Client: My antibody Fv is modelled over a patch of helices and loops on a carph-isopro domain-containing protein from Neoroseomonas.

Target: MLDDIHISWIPLGMVLRELVSALGGQRVVAERLGVGVTAVSNWVVRDRVPAQHRLTLWQMALDAGLDWTPPGAEALRDKLRGASEAPEAA

Starting Fv: VH: QVQLVQSGAELKKPGASVKLSCKASGYTFTSYAISWVKQATGQGLEWIGEIDPRRGAAYYNEKFKGRATLTADKSTSTAYMELRSLRSEDSAVYFCAREDSNFVLAIWGTGTTVTVSS VL: DIQMTQSPSSLSASVGDRVTITCKASDHIDNYLAWYQQKPGQAPRLLISGASTLQTGVPSRFSGSGTGKDYTLTISSLQPEDFATYYCQQYDSLPYTFGGGTKVEIK

Predicted structure:
Amino acid sequence: MLDDIHISWIPLGMVLRELVSALGGQRVVAERLGVGVTAVSNWVVRDRVPAQHRLTLWQMALDAGLDWTPPGAEALRDKLRGASEAPEAA
Amino acid sequence: QVQLVQSGAELKKPGASVKLSCKASGYTFTSYAISWVKQATGQGLEWIGEIDPRRGAAYYNEKFKGRATLTADKSTSTAYMELRSLRSEDSAVYFCAREDSNFVLAIWGTGTTVTVSS
Amino acid sequence: DIQMTQSPSSLSASVGDRVTITCKASDHIDNYLAWYQQKPGQAPRLLISGASTLQTGVPSRFSGSGTGKDYTLTISSLQPEDFATYYCQQYDSLPYTFGGGTKVEIK
Repeated sequence: MLDDIHISWIPLGMVLRELVSALGGQRVVAERLGVGVTAVSNWVVRDRVPAQHRLTLWQMALDAGLDWTPPGAEALRDKLRGASEAPEAA
Repeated sequence: QVQLVQSGAELKKPGASVKLSCKASGYTFTSYAISWVKQATGQGLEWIGEIDPRRGAAYYNEKFKGRATLTADKSTSTAYMELRSLRSEDSAVYFCAREDSNFVLAIWGTGTTVTVSS
Repeated sequence: DIQMTQSPSSLSASVGDRVTITCKASDHIDNYLAWYQQKPGQAPRLLISGASTLQTGVPSRFSGSGTGKDYTLTISSLQPEDFATYYCQQYDSLPYTFGGGTKVEIK
């Protein structure tokens, strides 16, 4: 069962609710993105963020040292982790 | 081309159920949510809810919660809406619409007419 | 829920006229506002998203403007094919809500 984690379940780093909490809450994130608090609340419930805010939110996560990745960017995240570790670790 | 093809018209009696289909093509089905929208004859548009095929999660307008069920089948790229305990006020055209990446309802299906009559 | 108040509910105009339709939200929607055109027997067609972004294939005589709670769709020179019902819709927050529609009739 656990040996199938790559096939049936690809773990995400953290969900949007955790990211928003770690960045200071829904009101703080809403203010930083220039959107309403209700919009952020609905994104959190849906675990989805509009494309126009994905890069900014990802930047905020990276600046805070948080392991949140936009949906669909998991492969890019993995390549960046591999590239970052290989050169400097050697 | 992105298309949403909806199932054919339905004639139902009060108290019955109906399950409408919305077959998607021309894009990665799990990348975008599908909303369902009701338009009763001579009336405006009313959002019923959305289904997120990636998570299998549905979100409903409270007005329809308890009677509507939204599902998605990844293997056939098809979204479904089931309405139970049909009433005459459920007579309407029901549209499916795909959200774009910014959540606007950009691509619409052709609609399915449901008629509920005694 | 955010209520969308659209006006007028109907209007009559001649080909070539400038047509203006307004939509007022009960709360700020941060330009998460779409405009749709619907002809009888057809699905709605997205004209404008983000309050002012014209969709591909939509004639440039259509434009959208507004901020906060107050939004406007303008048809600069009405054509015969523009006879339809127009709806605004907010997509800022769930549930998504539509205006009541504006039926545009040709005199």

What does that surface offer?

Consultant: It has nonpolar side chains such as V35 and P50, exposed backbone, and two arginines, R46 and R48. Every structure and binding outcome here is computed, not measured. Numbering is sequential along each chain. Binder residues carry HC or LC, for heavy or light chain; unlabelled residues are the target's. The parent is the best design so far.

Client: In the opening round, does HC N102S with HC F103R make a better binder?

Consultant: No, a far poorer one is predicted. In the parent, HC N102 hydrogen-bonds to the A51 and Q52 backbone, while HC F103 rests against R46, R48, V49 and P50. The variant has no reliable pose. A positive charge beside two arginines may be unwelcome, but either substitution could be responsible.

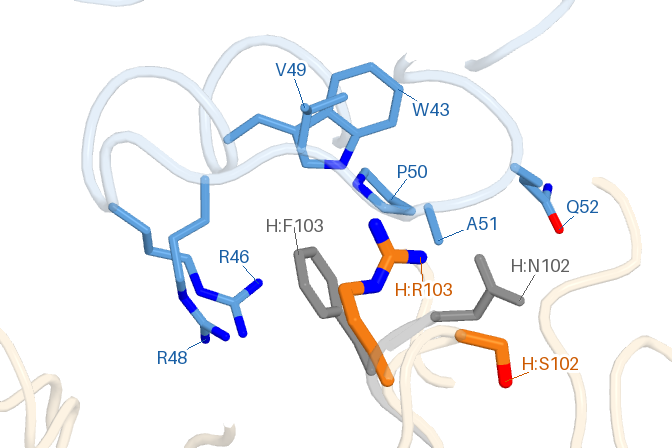
HC F103R and HC N102S laid onto the parent's pose near R46, R48 and A51, with old side chains gray, new ones orange and target residues blue. Dashes in these pictures mark polar contacts in a single prediction; the text counts only contacts that most of the models share.

Client: Is LC L94P with LC Y96V tighter or looser?

Consultant: Much looser, the prediction says. LC L94 lies against N42 and R46, and LC Y96 hydrogen-bonds to R46. Proline constrains the loop and valine lacks a hydroxyl, but the uncertain pose cannot separate their effects.

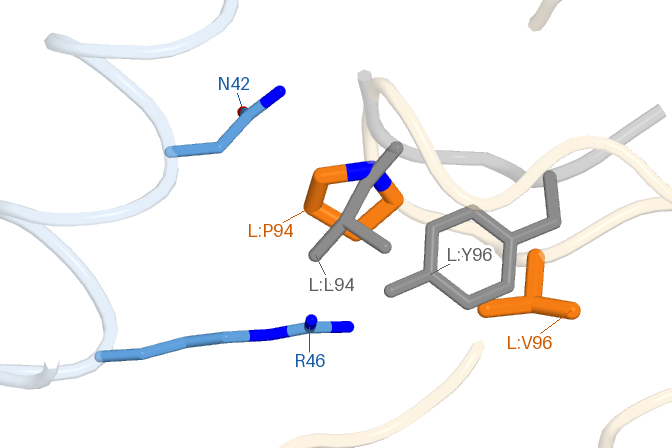
LC L94P and LC Y96V beside N42 and R46.

Client: What does HC S101K do?

Consultant: It leaves predicted binding about unchanged. The hydrogen bond to A51 joins two backbones, so lysine keeps it. Added packing on A51 comes with loss of the salt bridge from HC E99 to R46. HC S101 stays.

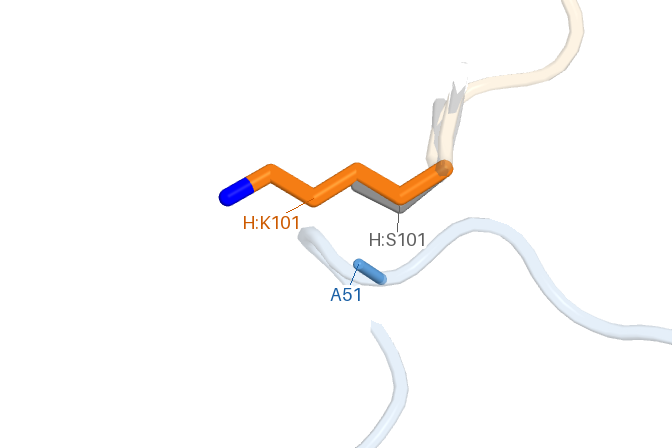
HC S101K beside A51.

Client: Does HC F103Y compromise recognition?

Consultant: Yes, severely in the model, leaving no dependable pose. Tyrosine adds only a hydroxyl, so I infer that the site by V49 and P50 accommodates a polar tip or extra length badly.

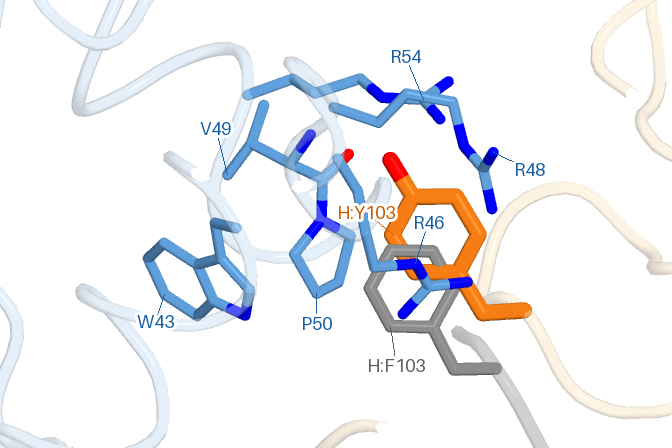
HC F103Y among R46, R48, V49 and P50.

Client: Is HC N102V an improvement?

Consultant: No, it is predicted to bind far worse, and its placement is uncertain. Valine has no amide to offer the A51 and Q52 backbone, which probably matters.

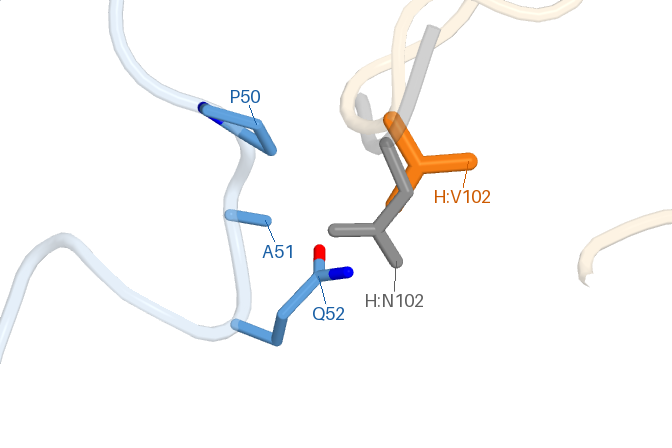
HC N102V near A51 and Q52.

Client: Does LC Y32M tighten or loosen binding?

Consultant: It tightens predicted binding and joins the parent. Tyrosine's hydrogen bonds to Q52 and H53 give way to methionine packing on Q52. HC S101 gains a backbone hydrogen bond to target R54, and HC N102 now presses against A51. A flexible side chain may let the neighbouring loop settle closer.

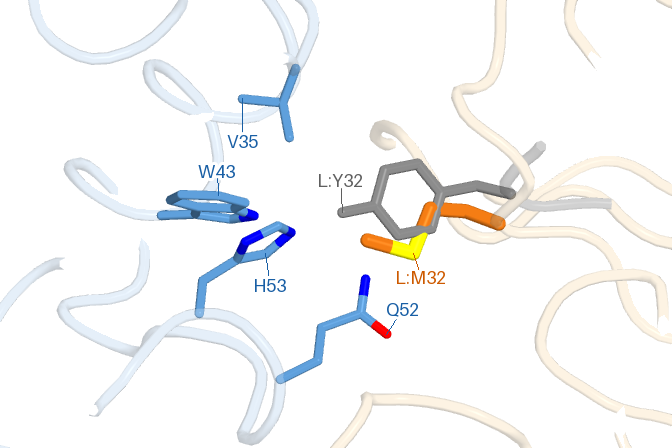
LC Y32M near V35, Q52 and H53.

Client: Explain the effect of HC E50V.

Consultant: It impairs modelled binding. Glutamate forms salt bridges with both R46 and R48, whereas valine merely touches R46. New contacts with T38, N42 and W43 appear elsewhere, while LC L94 loses some of its hold. Those gains apparently cannot replace the charge pairing.

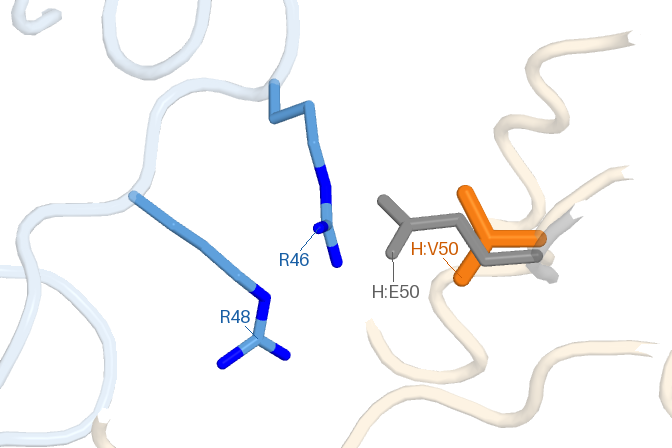
HC E50V beside R46 and R48.

Client: Does recognition suffer with HC F103Y plus LC L94N?

Consultant: Yes, heavily, by prediction, and no convincing pose emerges. Both make nonpolar contacts near R46 more polar. The tyrosine was already damaging alone, so this says little about asparagine.

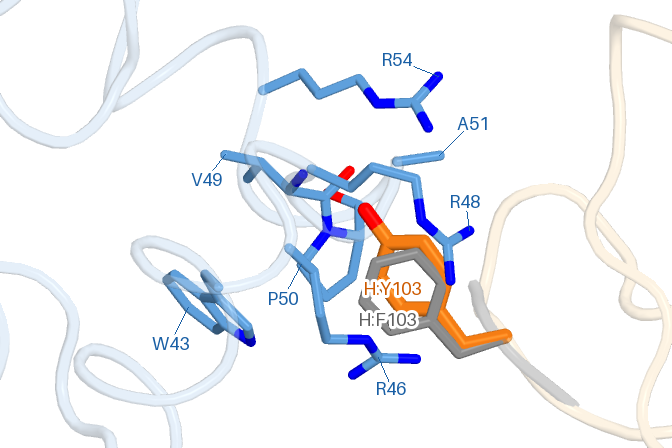
HC F103Y laid onto the parent's pose near R46, R48, V49 and P50.

Client: Is the LC L94E version a better binder?

Consultant: No, it is expected to be far poorer. Leucine packs against N42 and R46, with a backbone hydrogen bond to N42; glutamate yields no trustworthy pose. A nearby arginine does not guarantee that an acid fits, and this spot seems to need nonpolar packing.

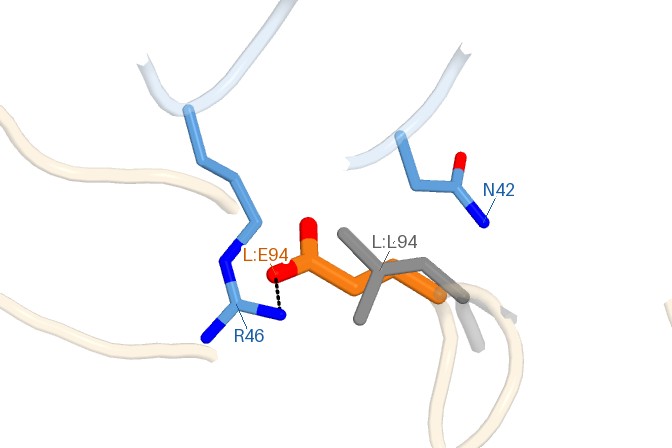
LC L94E beside N42 and R46.

Client: On the current parent, is HC N102V tighter or looser?

Consultant: Again far looser in the prediction, with an unresolved pose. The asparagine now also packs on A51, yet a nonpolar replacement still fails, pointing to its hydrogen bonds.

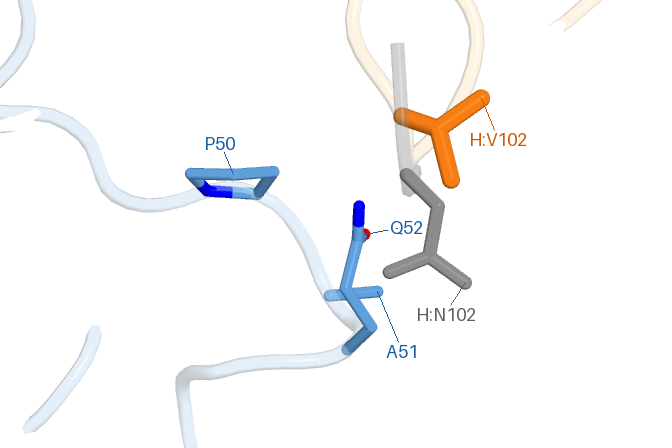
HC N102V near P50, A51 and Q52.

Client: How does LC D30F affect binding?

Consultant: It greatly enhances predicted binding and is carried forward. Aspartate touches V35 and hydrogen-bonds to the G36 backbone; phenylalanine lies against both residues. Valine and glycine plausibly offer a ring a good surface, without the cost of stripping water from a charge. The gain comes despite losing the HC S101 bond to target R54 and HC N102 packing on A51.

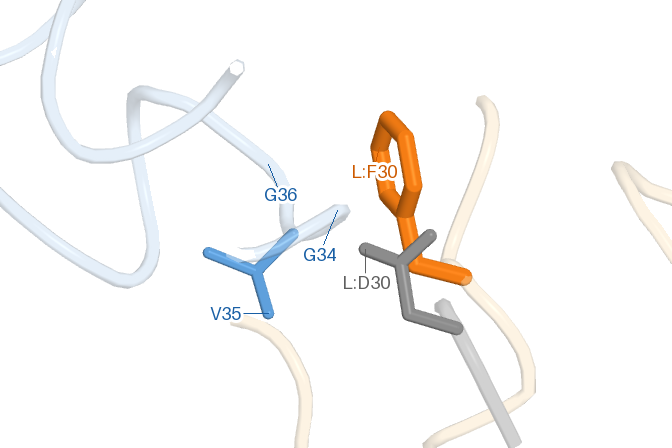
LC D30F beside G34, V35 and G36.

Client: Does LC D92Q compromise recognition?

Consultant: No, predicted recognition is essentially unaffected. Aspartate only grazes G36, A39 and N42, while glutamine settles against A39. That contact seems to add little here, and the parent stands.

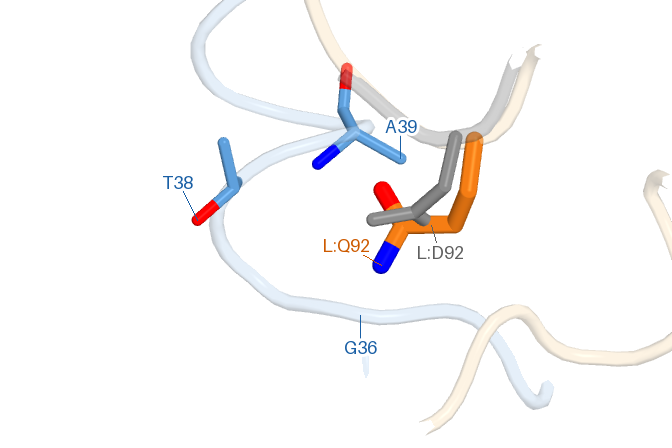
LC D92Q near G36, T38 and A39.

Client: Does HC E50D with LC S93L beat the parent?

Consultant: No, the model makes it far poorer and cannot place it confidently. Aspartate may be too short to bridge R46 and R48, or leucine may crowd T38, where serine sits. The pair leaves that open.

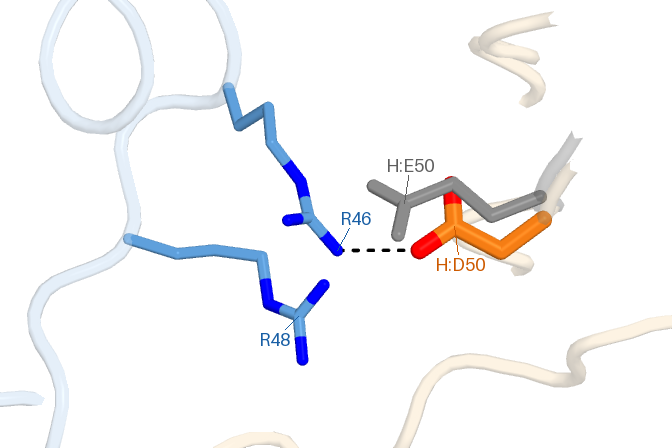
HC E50D beside R46 and R48.

Client: With this parent, is HC F103Y tighter or looser?

Consultant: Much looser by prediction, although now there is a pose. Tyrosine hydrogen-bonds to the R48 and V49 backbone but loses phenylalanine's packing on R46, and LC L94 loses its backbone bond to N42. The new hydrogen bonds may come at the cost of fit.

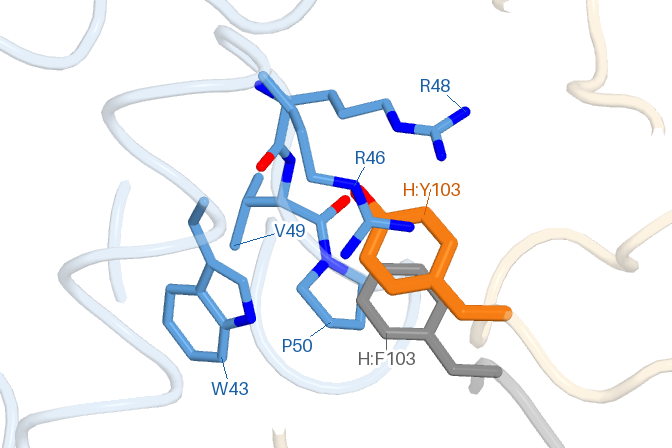
HC F103Y among R46, R48, V49 and P50.

Client: What does LC S93Y do?

Consultant: It sharply impairs computed binding. Tyrosine touches T38 just as serine does, but the neighbouring LC L94 backbone bond to N42 disappears. I suspect the bulk shifts the loop.

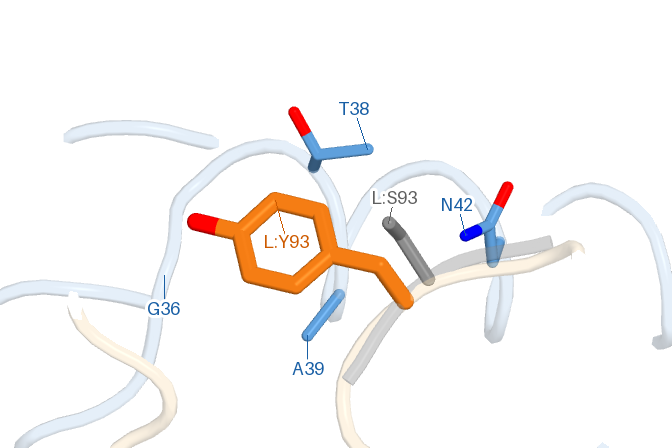
LC S93Y near T38 and N42.

Client: Do HC F103M and LC D92Q together harm recognition?

Consultant: No, predicted recognition improves, and both enter the parent. Methionine keeps R48, V49 and P50 and trades R46 for W43, while glutamine meets A39. HC R55 gains a hydrogen bond to the V45 backbone, and HC E99 loses its bridge to R46. Since LC D92Q alone was neutral, the flexible, nonpolar methionine probably drives the gain, though the two may cooperate.

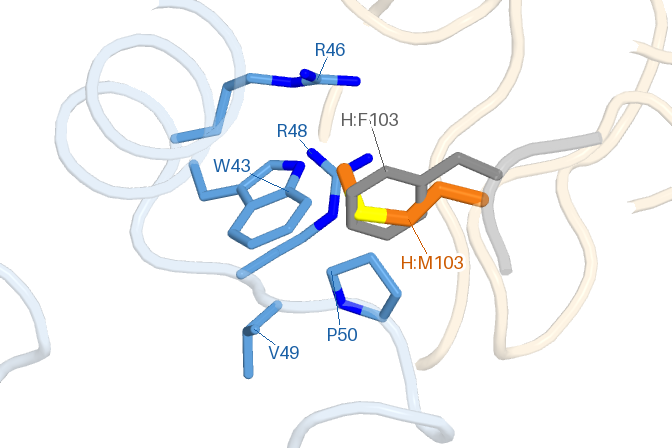
HC F103M among W43, R48, V49 and P50.

Client: Is HC Y59A with LC S93A a better binder?

Consultant: No, it is predicted to be on par, so the parent stays. Alanine gives up tyrosine's packing on V45 and R46 and its hydrogen bond to the V45 backbone. LC A93 still touches T38, and HC R55 gains packing on R46. HC Y59 looks dispensable, though the changes could offset each other.

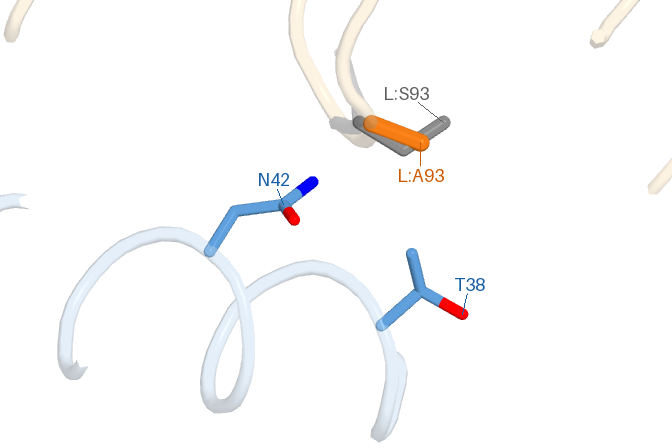
LC S93A near T38 and N42.

Client: Is HC R55G with LC L94Y tighter or looser?

Consultant: Far looser, as modelled. Glycine drops arginine's hydrogen bonds to the V45 and R46 backbone, and tyrosine keeps N42 but loses R46. HC E50 and HC E99 both lose their bridges to R48, and LC Y96 its bond to R46. Despite new hydrogen bonds elsewhere, HC R54 ends up near the like-charged R48. Neither substitution can be blamed alone.

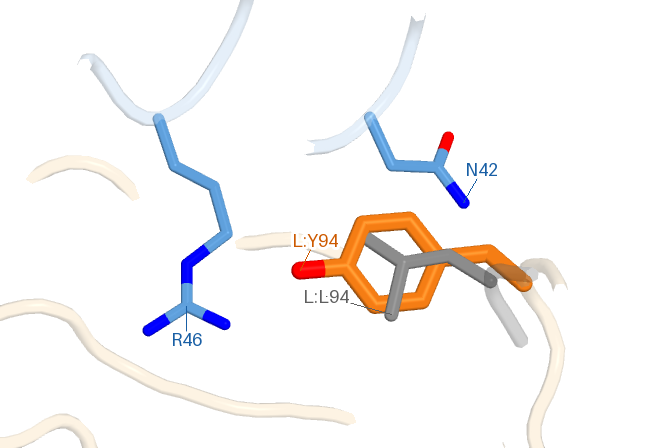
LC L94Y beside N42 and R46.

Client: Which design is best overall?

Consultant: The one carrying LC Y32M, LC D30F, LC D92Q and HC F103M. It has a confidently modelled interface and is predicted to bind far better than the start.

Final Fv: VH: QVQLVQSGAELKKPGASVKLSCKASGYTFTSYAISWVKQATGQGLEWIGEIDPRRGAAYYNEKFKGRATLTADKSTSTAYMELRSLRSEDSAVYFCAREDSNMVLAIWGTGTTVTVSS VL: DIQMTQSPSSLSASVGDRVTITCKASDHIFNMLAWYQQKPGQAPRLLISGASTLQTGVPSRFSGSGTGKDYTLTISSLQPEDFATYYCQQYQSLPYTFGGGTKVEIK

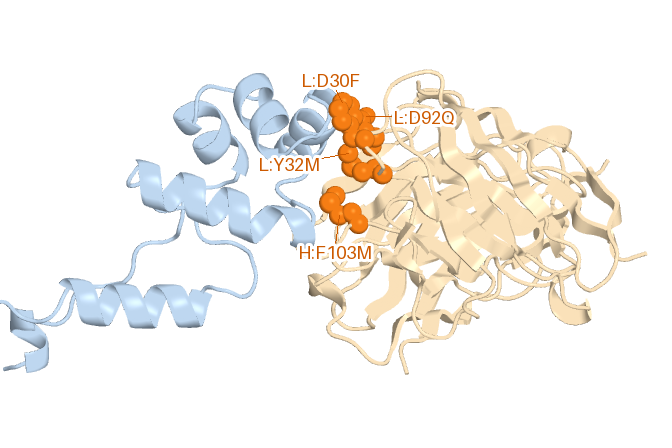
The whole final complex, with the target pale blue, the binder pale orange and the substituted side chains as orange spheres.

Client: What does this target want from a binder?

Consultant: The predictions favor a polar core with well-fitted nonpolar packing around it. Keep glutamate at HC 50 for R46 and R48, supported by HC E99 on R48 and LC Y96 on R46. Keep asparagine at HC 102 for the A51 and Q52 backbone. HC R54 and HC R55 hold the V45 to D47 stretch, though their individual worth is untested.

For packing, they favor phenylalanine at LC 30 over V35 and G36, methionine at LC 32, which ends up against V35 and A39, and leucine at LC 94 on N42 and R46. HC 103 suits a nonpolar side chain, preferably methionine reaching W43, V49 and P50. HC 101, LC 92 and perhaps HC 59 look more tolerant.

They argue against tyrosine at HC 103, valine at HC 102, an acid at LC 94, bulk at LC 93, and removing the charge at HC 50.